A nanobody against an eL8 family protein from Aminobacterium

The starting design was a 117-residue nanobody that sat against a mostly helical face of its target, a ribosomal protein eL8/eL30/eS12/Gadd45 domain-containing protein from Aminobacterium. All structures and binding effects described here were computed, and only experiments could confirm them. Residues are numbered sequentially along each chain, without an antibody numbering scheme.

Target sequence: MIEQELFSVLGLARRAGLLIIGVDEINKKLKKNKEGLLVLLASDASSSVKRSVTAKMAEGQSILINIPLTCGEVSRAIGTTSTQIVALSRRSGLGEKIQALLAEGGNMLE

Starting nanobody: EVQLVESGGGLVQPGRSLTLSCAASGSTFSINIMGWYRQAPGKQRELVAAIVSSTIYYADSVKGRFTISRDNAKNSIYLQMNSLRPEDTALYYCARDDFGGEVQEYWGQGTQVTVSS

Predicted starting complex, target first:
Amino acid sequence: MIEQELFSVLGLARRAGLLIIGVDEINKKLKKNKEGLLVLLASDASSSVKRSVTAKMAEGQSILINIPLTCGEVSRAIGTTSTQIVALSRRSGLGEKIQALLAEGGNMLE
Amino acid sequence: EVQLVESGGGLVQPGRSLTLSCAASGSTFSINIMGWYRQAPGKQRELVAAIVSSTIYYADSVKGRFTISRDNAKNSIYLQMNSLRPEDTALYYCARDDFGGEVQEYWGQGTQVTVSS
């Protein structure tokens, strides 16, 4: 299933040191990353988190995707207690894999 | 309880090849990450290669030289290490993450790889 594959690929990305975790760290990187981030928002993430990153994405190549995993599921996949949002480089191999998985699942881009 | 047993380490000359094996025993859950980490003296342990389902990751330092594979029938993973360099010298660990309620990590005891003239 797409959810199970996404869950496991997020866990792998964490182990590989590729994830940027949390809104504060992501906002710092959005300002500096010219090649673009893939920003993944949990299905039940707060509106304030979504607005915060959206405000910072207007001038870059970054994209935001709502993923079919809850905050609890994301947190479990990456070994944290309360994570609503993660990001990684769009051009990383795992970033490209995640984008392909989400495209197959028909998830909306924002 | 999951137990991991590594084998295949040894002393080899630069440019040679080794194959590491890791056999898992115990209960198997549907989704797990298995991989190889290495730790040289005085350095932090680093992920070398990992596999989950059909997705494979390699550290940049080993891409093109190392290949991870999995044999589900034998509950085993392998690391084919080609074109070995002295900087590949390390204790290599097999590791497995099972996705249950709590994060459950399993580690082998390690197998030494030494690349030296």

In the nanobody's CDR1, Ile31 rested on target Gln4, and Ile33 on target Gly11 and Leu12. From CDR2, Val52 met target Ser8 and Leu12, Thr55 met target Val9 and Lys97, and Tyr57 covered target Leu12, Ala16 and Leu94. Framework Leu47 lay against target Arg15 and Ala16. In CDR3, Phe99 touched target Phe7, while Asp97 and Glu105 formed salt bridges with target Arg15. Each candidate carried swaps in the best nanobody so far, called the working design, and was compared with it.

The first candidate, Val52→His with Thr55→Tyr, was predicted to be unfavorable for binding. Two compact side chains, which had lain against target Ser8, Leu12, Val9 and Lys97, became aromatic rings. Crowding was plausible, but the complex could not be modelled reliably, and the starting design was retained.

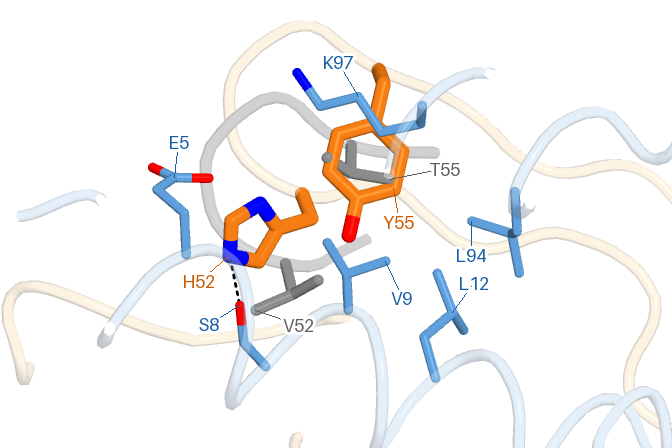
Thr55→Tyr and Val52→His near target Ser8, Val9, Leu12 and Lys97, with old side chains in gray, new ones in orange and target residues in blue. Here and below, any dashes link polar atoms that lie close in one sampled model; the discussion ignores those that don't recur across predictions.

The mutant with Ala50→Val and Val52→Tyr was expected to bind far less avidly than the working design. Binder Ala50 had only grazed target Leu12, on which binder Val52 rested. Both swaps added bulk around the same leucine, perhaps too much, and no dependable pose emerged.

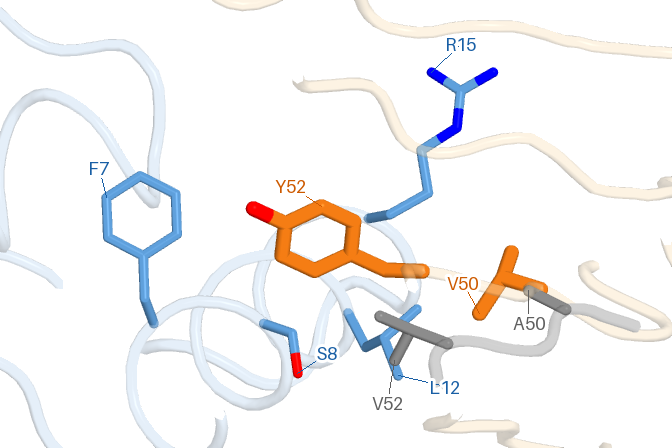
Val52→Tyr and Ala50→Val with target Phe7, Ser8, Leu12 and Arg15.

Val52→Asn, made alone, was predicted to come out far behind the working design. Its placement was uncertain, but the loss could be assigned to one position. Asparagine is close to valine in size, so the likely cost was putting an amide that needs hydrogen-bond partners against the hydrocarbon of target Leu12.

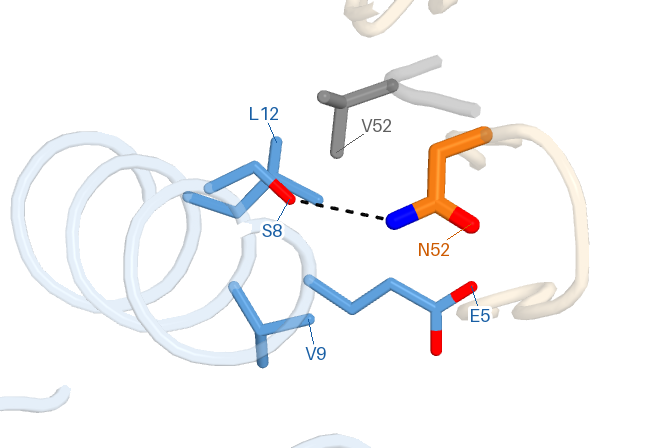
Val52→Asn with target Glu5, Ser8, Val9 and Leu12.

Phe29→Ser with Val52→Pro was computed to be strongly unfavorable, and gave no trustworthy pose. Binder Phe29 had made no steady target contact, though it may have supported CDR1 internally. Proline restricts the backbone and could have distorted the part of CDR2 facing target Ser8 and Leu12.

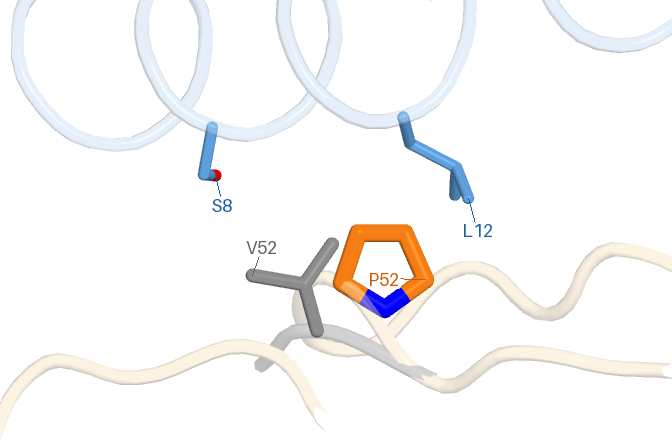
Val52→Pro laid onto the earlier design's pose, with target Ser8 and Leu12.

The Val52→Leu and Val103→Tyr mutant was predicted to bind much less avidly than the working design. Binder Val103 had lightly brushed target Arg15, Arg76 and Gly79, and neither new side chain could be placed with confidence. Leucine kept position 52 nonpolar, so its shape, the bulky tyrosine or both may have been responsible.

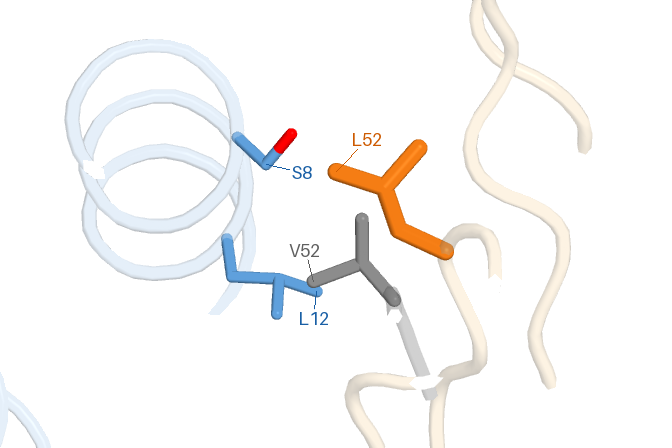
Val52→Leu beside target Ser8 and Leu12.

Ser53→Thr with Ser54→Glu was expected to come out about level with the working design, which stayed unchanged. Both serines had been marginal to the interface. The threonine just reached target Ser8, and the glutamate sat near the like charge of target Glu5 with no evident net cost, perhaps because water screened this edge.

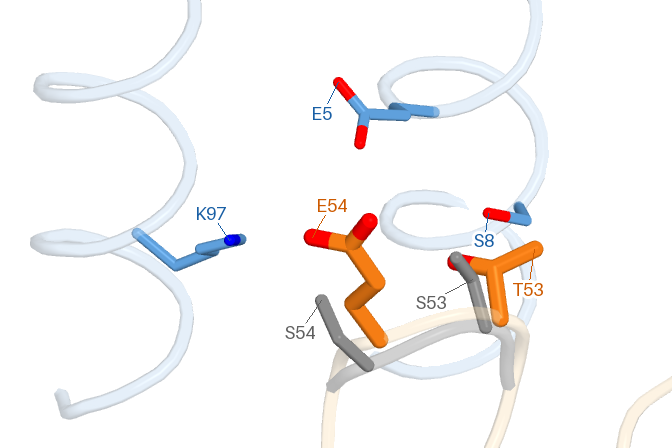
Ser54→Glu and Ser53→Thr with target Glu5, Ser8 and Lys97.

For Thr55→Gln with Glu105→Tyr, the prediction was unfavorable. The swaps replaced the threonine lying on target Val9 and Lys97 and removed a carboxylate paired with target Arg15. Either could have mattered, and the model was too uncertain to show new contacts.

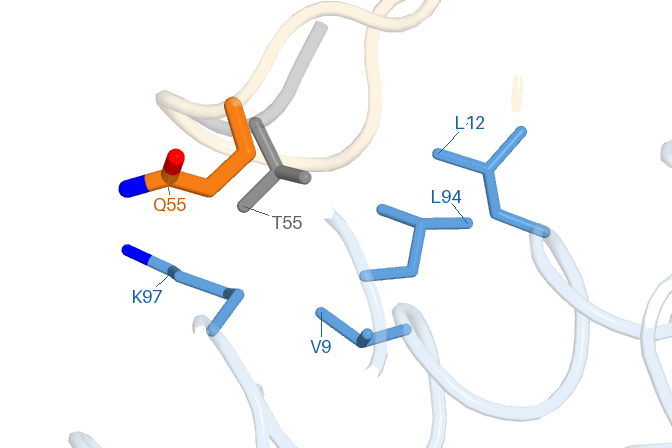
Thr55→Gln laid onto the earlier design's pose, with target Val9, Leu12, Leu94 and Lys97.

The Ile31→Asn and Phe99→Leu mutant was predicted to bind more avidly, and became the working design. Binder position 31 exchanged its contact with target Gln4 for a hydrogen bond to target Ser8, a natural partner for an amide. Binder Leu99 kept the contact with target Phe7 and also reached that serine. The gain could not be divided between the two swaps.

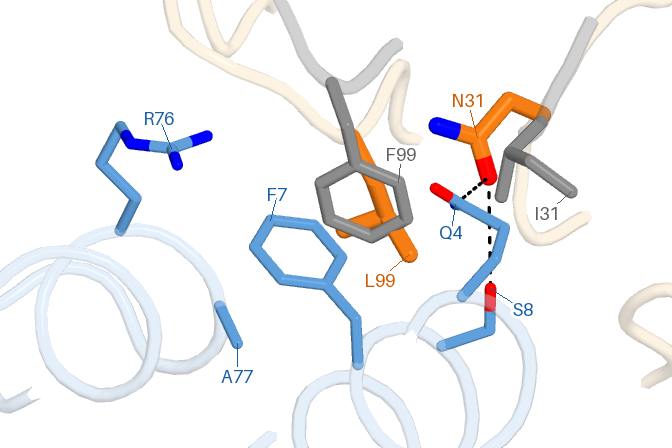
Phe99→Leu and Ile31→Asn with target Gln4, Phe7 and Ser8.

Thr55→Ile with Tyr57→Leu was predicted to fall behind the working design. Isoleucine met target Val9 and Lys97 as threonine had. Binder Tyr57, however, had spanned target Leu12, Ala16, Leu18 and Leu94, and its replacement reached only Leu12 and Leu94. Poorer coverage of this nonpolar patch was a plausible cause.

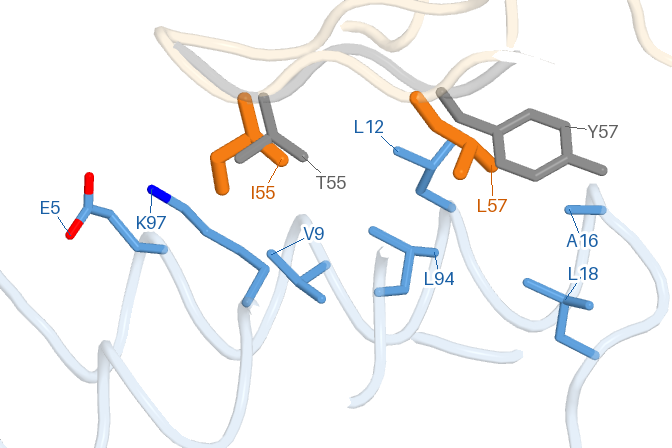
Thr55→Ile and Tyr57→Leu with target Val9, Leu12, Ala16, Leu18, Leu94 and Lys97.

The single swap Ile33→Met was computed to be favorable and was carried forward. In the working design the isoleucine had rested on target Leu12 alone, whereas methionine also reached target Arg15. Its longer, flexible chain probably suited the span between them, and the gain came even though binder Asn31 lost its hydrogen bond to target Ser8.

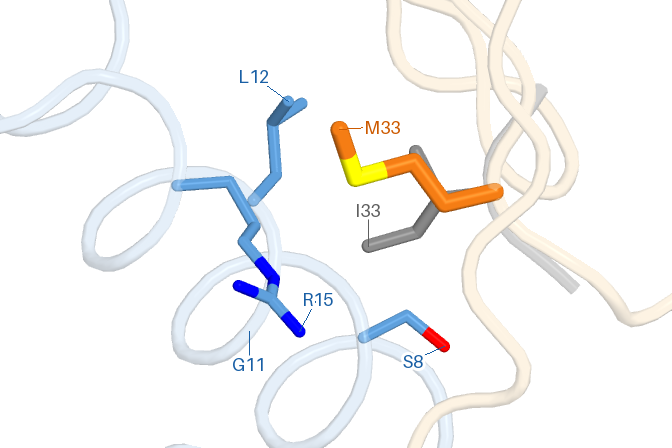
Ile33→Met with target Ser8, Gly11, Leu12 and Arg15.

The mutant carrying Asp97→Tyr and Leu99→Ser was expected to bind far less avidly than the working design. Tyrosine lay against target Arg15 in place of the salt bridge. Serine touched target Phe7 but gave up the leucine's contacts with target Ser8 and Gly11, presumably leaving the helix less covered. Binder Thr55 gained a contact with target Lys97, which did not compensate.

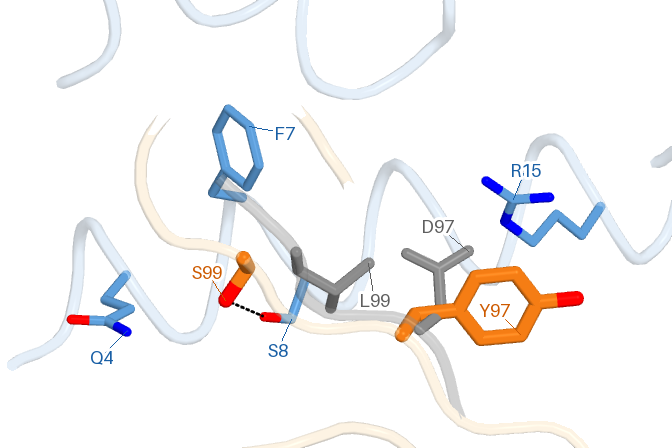
Leu99→Ser and Asp97→Tyr with target Phe7, Ser8 and Arg15, the old binder laid onto the new pose.

Val52→Thr with Tyr57→Met was predicted to finish far behind the working design, and no reliable pose was found. Threonine has valine's shape but replaces a methyl with a hydroxyl, while methionine lacks the ring that had covered target Leu12 and Ala16. Both may have loosened the enclosure of that leucine.

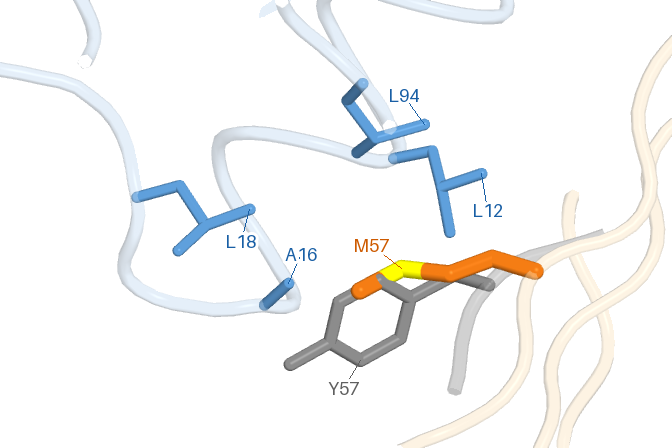
Tyr57→Met with target Leu12, Ala16, Leu18 and Leu94.

Thr55→Val with Leu99→Val was modelled as strongly unfavorable. Binder position 55 kept target Val9 but traded target Leu12 for Lys97. Binder Val99 touched target Phe7 instead of Ser8 and Gly11, as serine had, which suggested that short side chains there could not cover the helix.

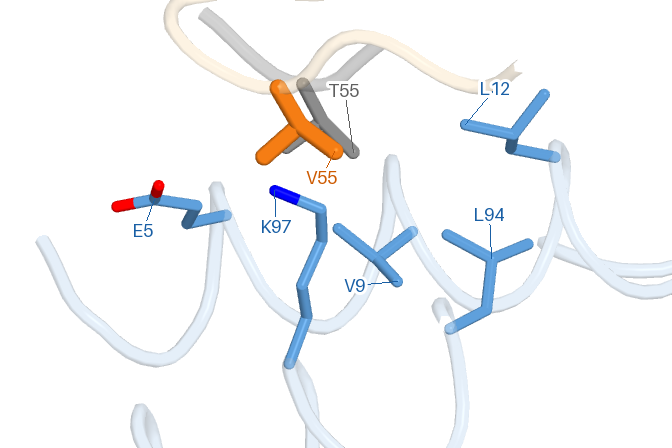
Thr55→Val with target Val9, Leu12 and Lys97.

The Val52→Ile and Glu105→His mutant was predicted to bind much more weakly than the working design. Though only one carbon larger, isoleucine lost target Leu12 and kept just Ser8, and binder Leu99 came away from target Gly11. Histidine skimmed target Arg15, where the working design's glutamate had held no steady contact. The pattern hinted at a poor fit at position 52 without isolating it.

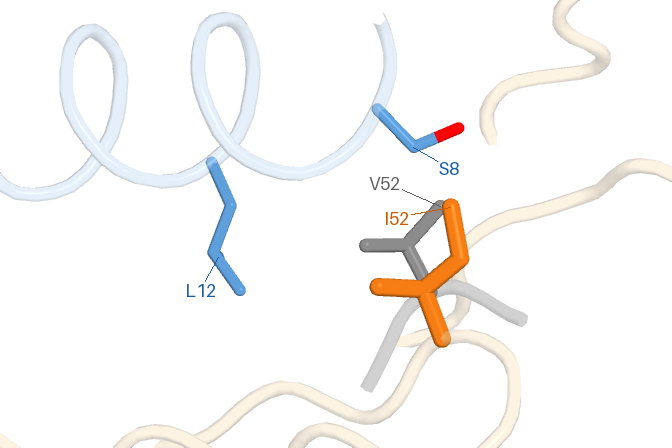
Val52→Ile beside target Ser8 and Leu12.

Met33→Asp with Gly100→Trp was expected to come out far behind the working design. Aspartate, short and charged, gave up target Leu12 and Arg15 and scarcely reached Ser8. Tryptophan merely exchanged the glycine's faint contacts with target Phe7 and Arg76 for one with Arg15. Binder Leu99 again lost target Gly11, although binder Thr55 gained target Lys97. Reduced nonpolar contact probably contributed.

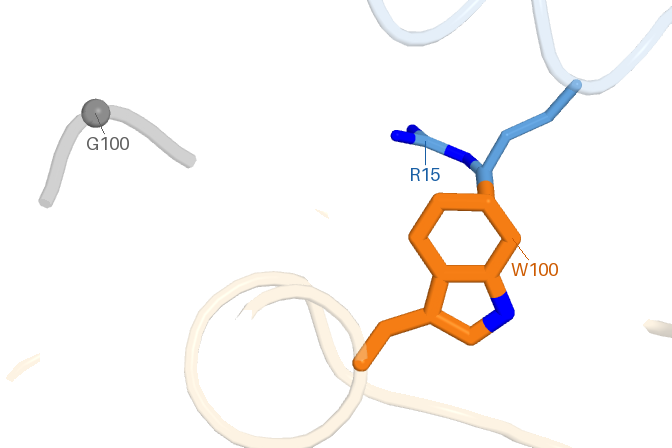
Gly100→Trp with target Arg15, the old binder laid onto the new pose.

For Thr55→Arg with Asp97→Glu, the prediction was strongly unfavorable. Arginine may have brought positive charge too near target Lys97, and glutamate, though still acidic, lengthened the side chain paired with target Arg15. With no credible pose, neither explanation could be checked.

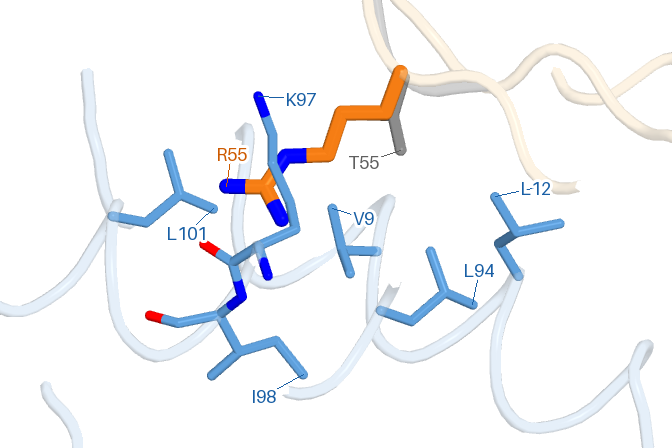
Thr55→Arg laid onto the earlier design's pose, with target Val9, Leu12, Leu94 and Lys97.

The Asp97→Lys and Gly100→Ala mutant was predicted to bind far less avidly than the working design, and its position on the target was unresolved. Lysine could have turned the attraction to target Arg15 into repulsion, while the loss of glycine may have restricted the CDR3 backbone.

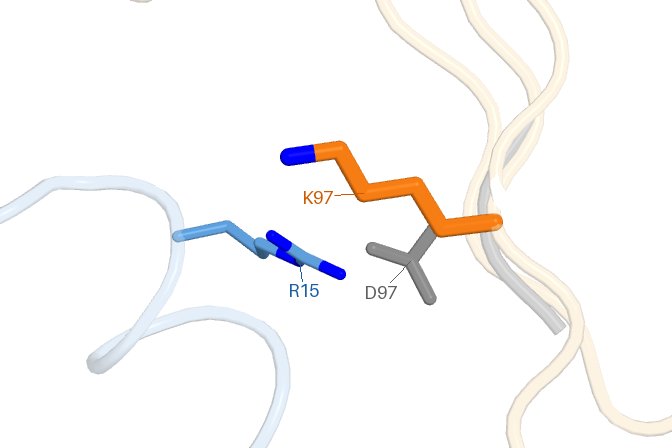
Asp97→Lys laid onto the earlier design's pose, with target Arg15.

Asp97→Thr with Leu99→Phe was predicted to come out ahead, and became the working design. Threonine gave up the salt bridge and only grazed target Arg15, but the restored phenylalanine spread over target Phe7, Ser8, Gly11 and Arg15, where leucine had met Ser8 and Gly11. Hydrogen bonds formed from binder Ser54 to target Lys97 and from the backbone of binder Gly101 to target Arg76, and binder Val103 reached target Phe7. Meanwhile binder Met33, Val52 and Thr55 lost target Arg15, Ser8 and Val9, respectively. The interface appeared to have shifted toward CDR3, although neither swap could be credited alone.

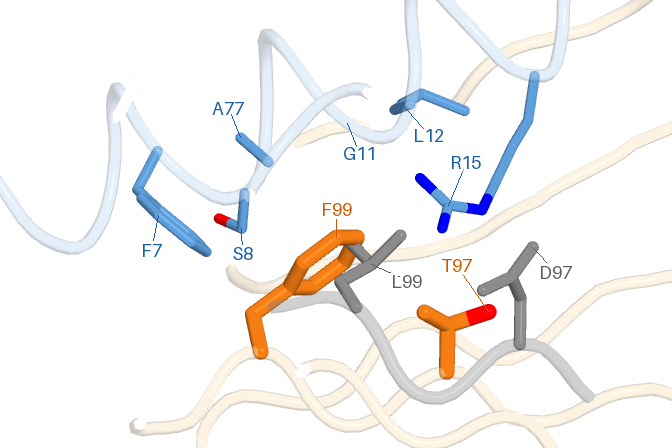
Leu99→Phe and Asp97→Thr with target Phe7, Ser8, Gly11 and Arg15.

Phe99→Leu with Val103→Ile was computed to be unfavorable and was not kept. Leucine retained target Phe7 and Ser8 but not Gly11 or Arg15, and isoleucine retained target Phe7 but not Arg76. Binder Met33, Val52 and Thr55 recovered their lost contacts, suggesting that the broader CDR3 contact was worth more in this setting.

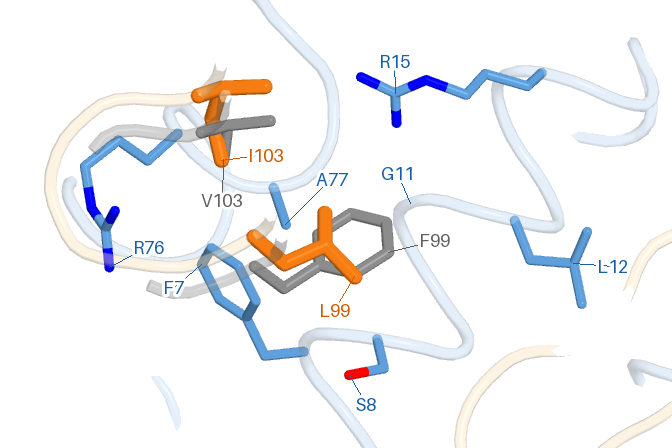
Phe99→Leu and Val103→Ile with target Phe7, Ser8, Gly11, Arg15 and Arg76.

The best design overall was therefore the candidate made by Asp97→Thr and Leu99→Phe. It differed from the start by Ile31→Asn, Ile33→Met and Asp97→Thr, had a confidently modelled interface, and was predicted to bind far better than the starting nanobody.

Final nanobody: EVQLVESGGGLVQPGRSLTLSCAASGSTFSNNMMGWYRQAPGKQRELVAAIVSSTIYYADSVKGRFTISRDNAKNSIYLQMNSLRPEDTALYYCARTDFGGEVQEYWGQGTQVTVSS

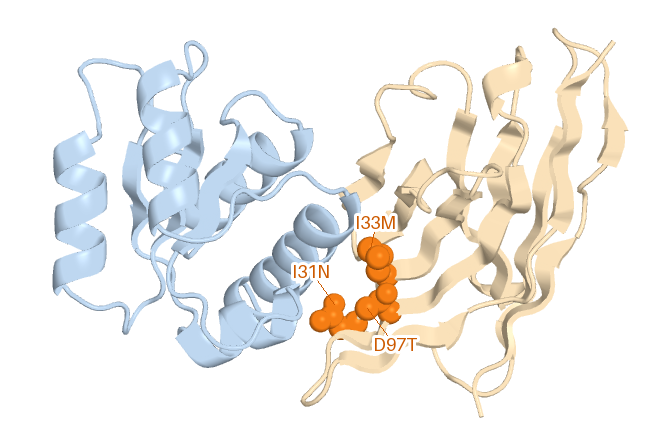
The final complex, with the target in pale blue, the binder in pale orange and side chains that differ from the start as orange spheres.

Taken together, the predictions favored a binder that enclosed target Leu12 with a flexible methionine at position 33, a compact valine at 52 and a broad tyrosine at 57, with binder Leu47 against target Arg15 and Ala16. Single swaps supported Met33 over isoleucine and Val52 over asparagine; the other evidence came from pairs. Binder position 99 did best with a large hydrophobic side chain along target Phe7 to Gly11. Leucine and phenylalanine each featured in a gain, with phenylalanine favored in the design bearing Thr97.

Around this core, binder Asn31 rested on target Gln4 and binder Val103 on target Phe7 and Arg76, while binder Ser54, Gly101 and Glu105 gave polar partners to target Lys97, Arg76 and Arg15, respectively. The salt bridge from binder position 97 was dispensable when threonine arrived with Phe99, though candidates with longer side chains at 97 all fared badly. The predictions also counselled against replacing Val52, even conservatively, removing the ring at 57, shortening 99 to serine or valine, or placing an acid at 33.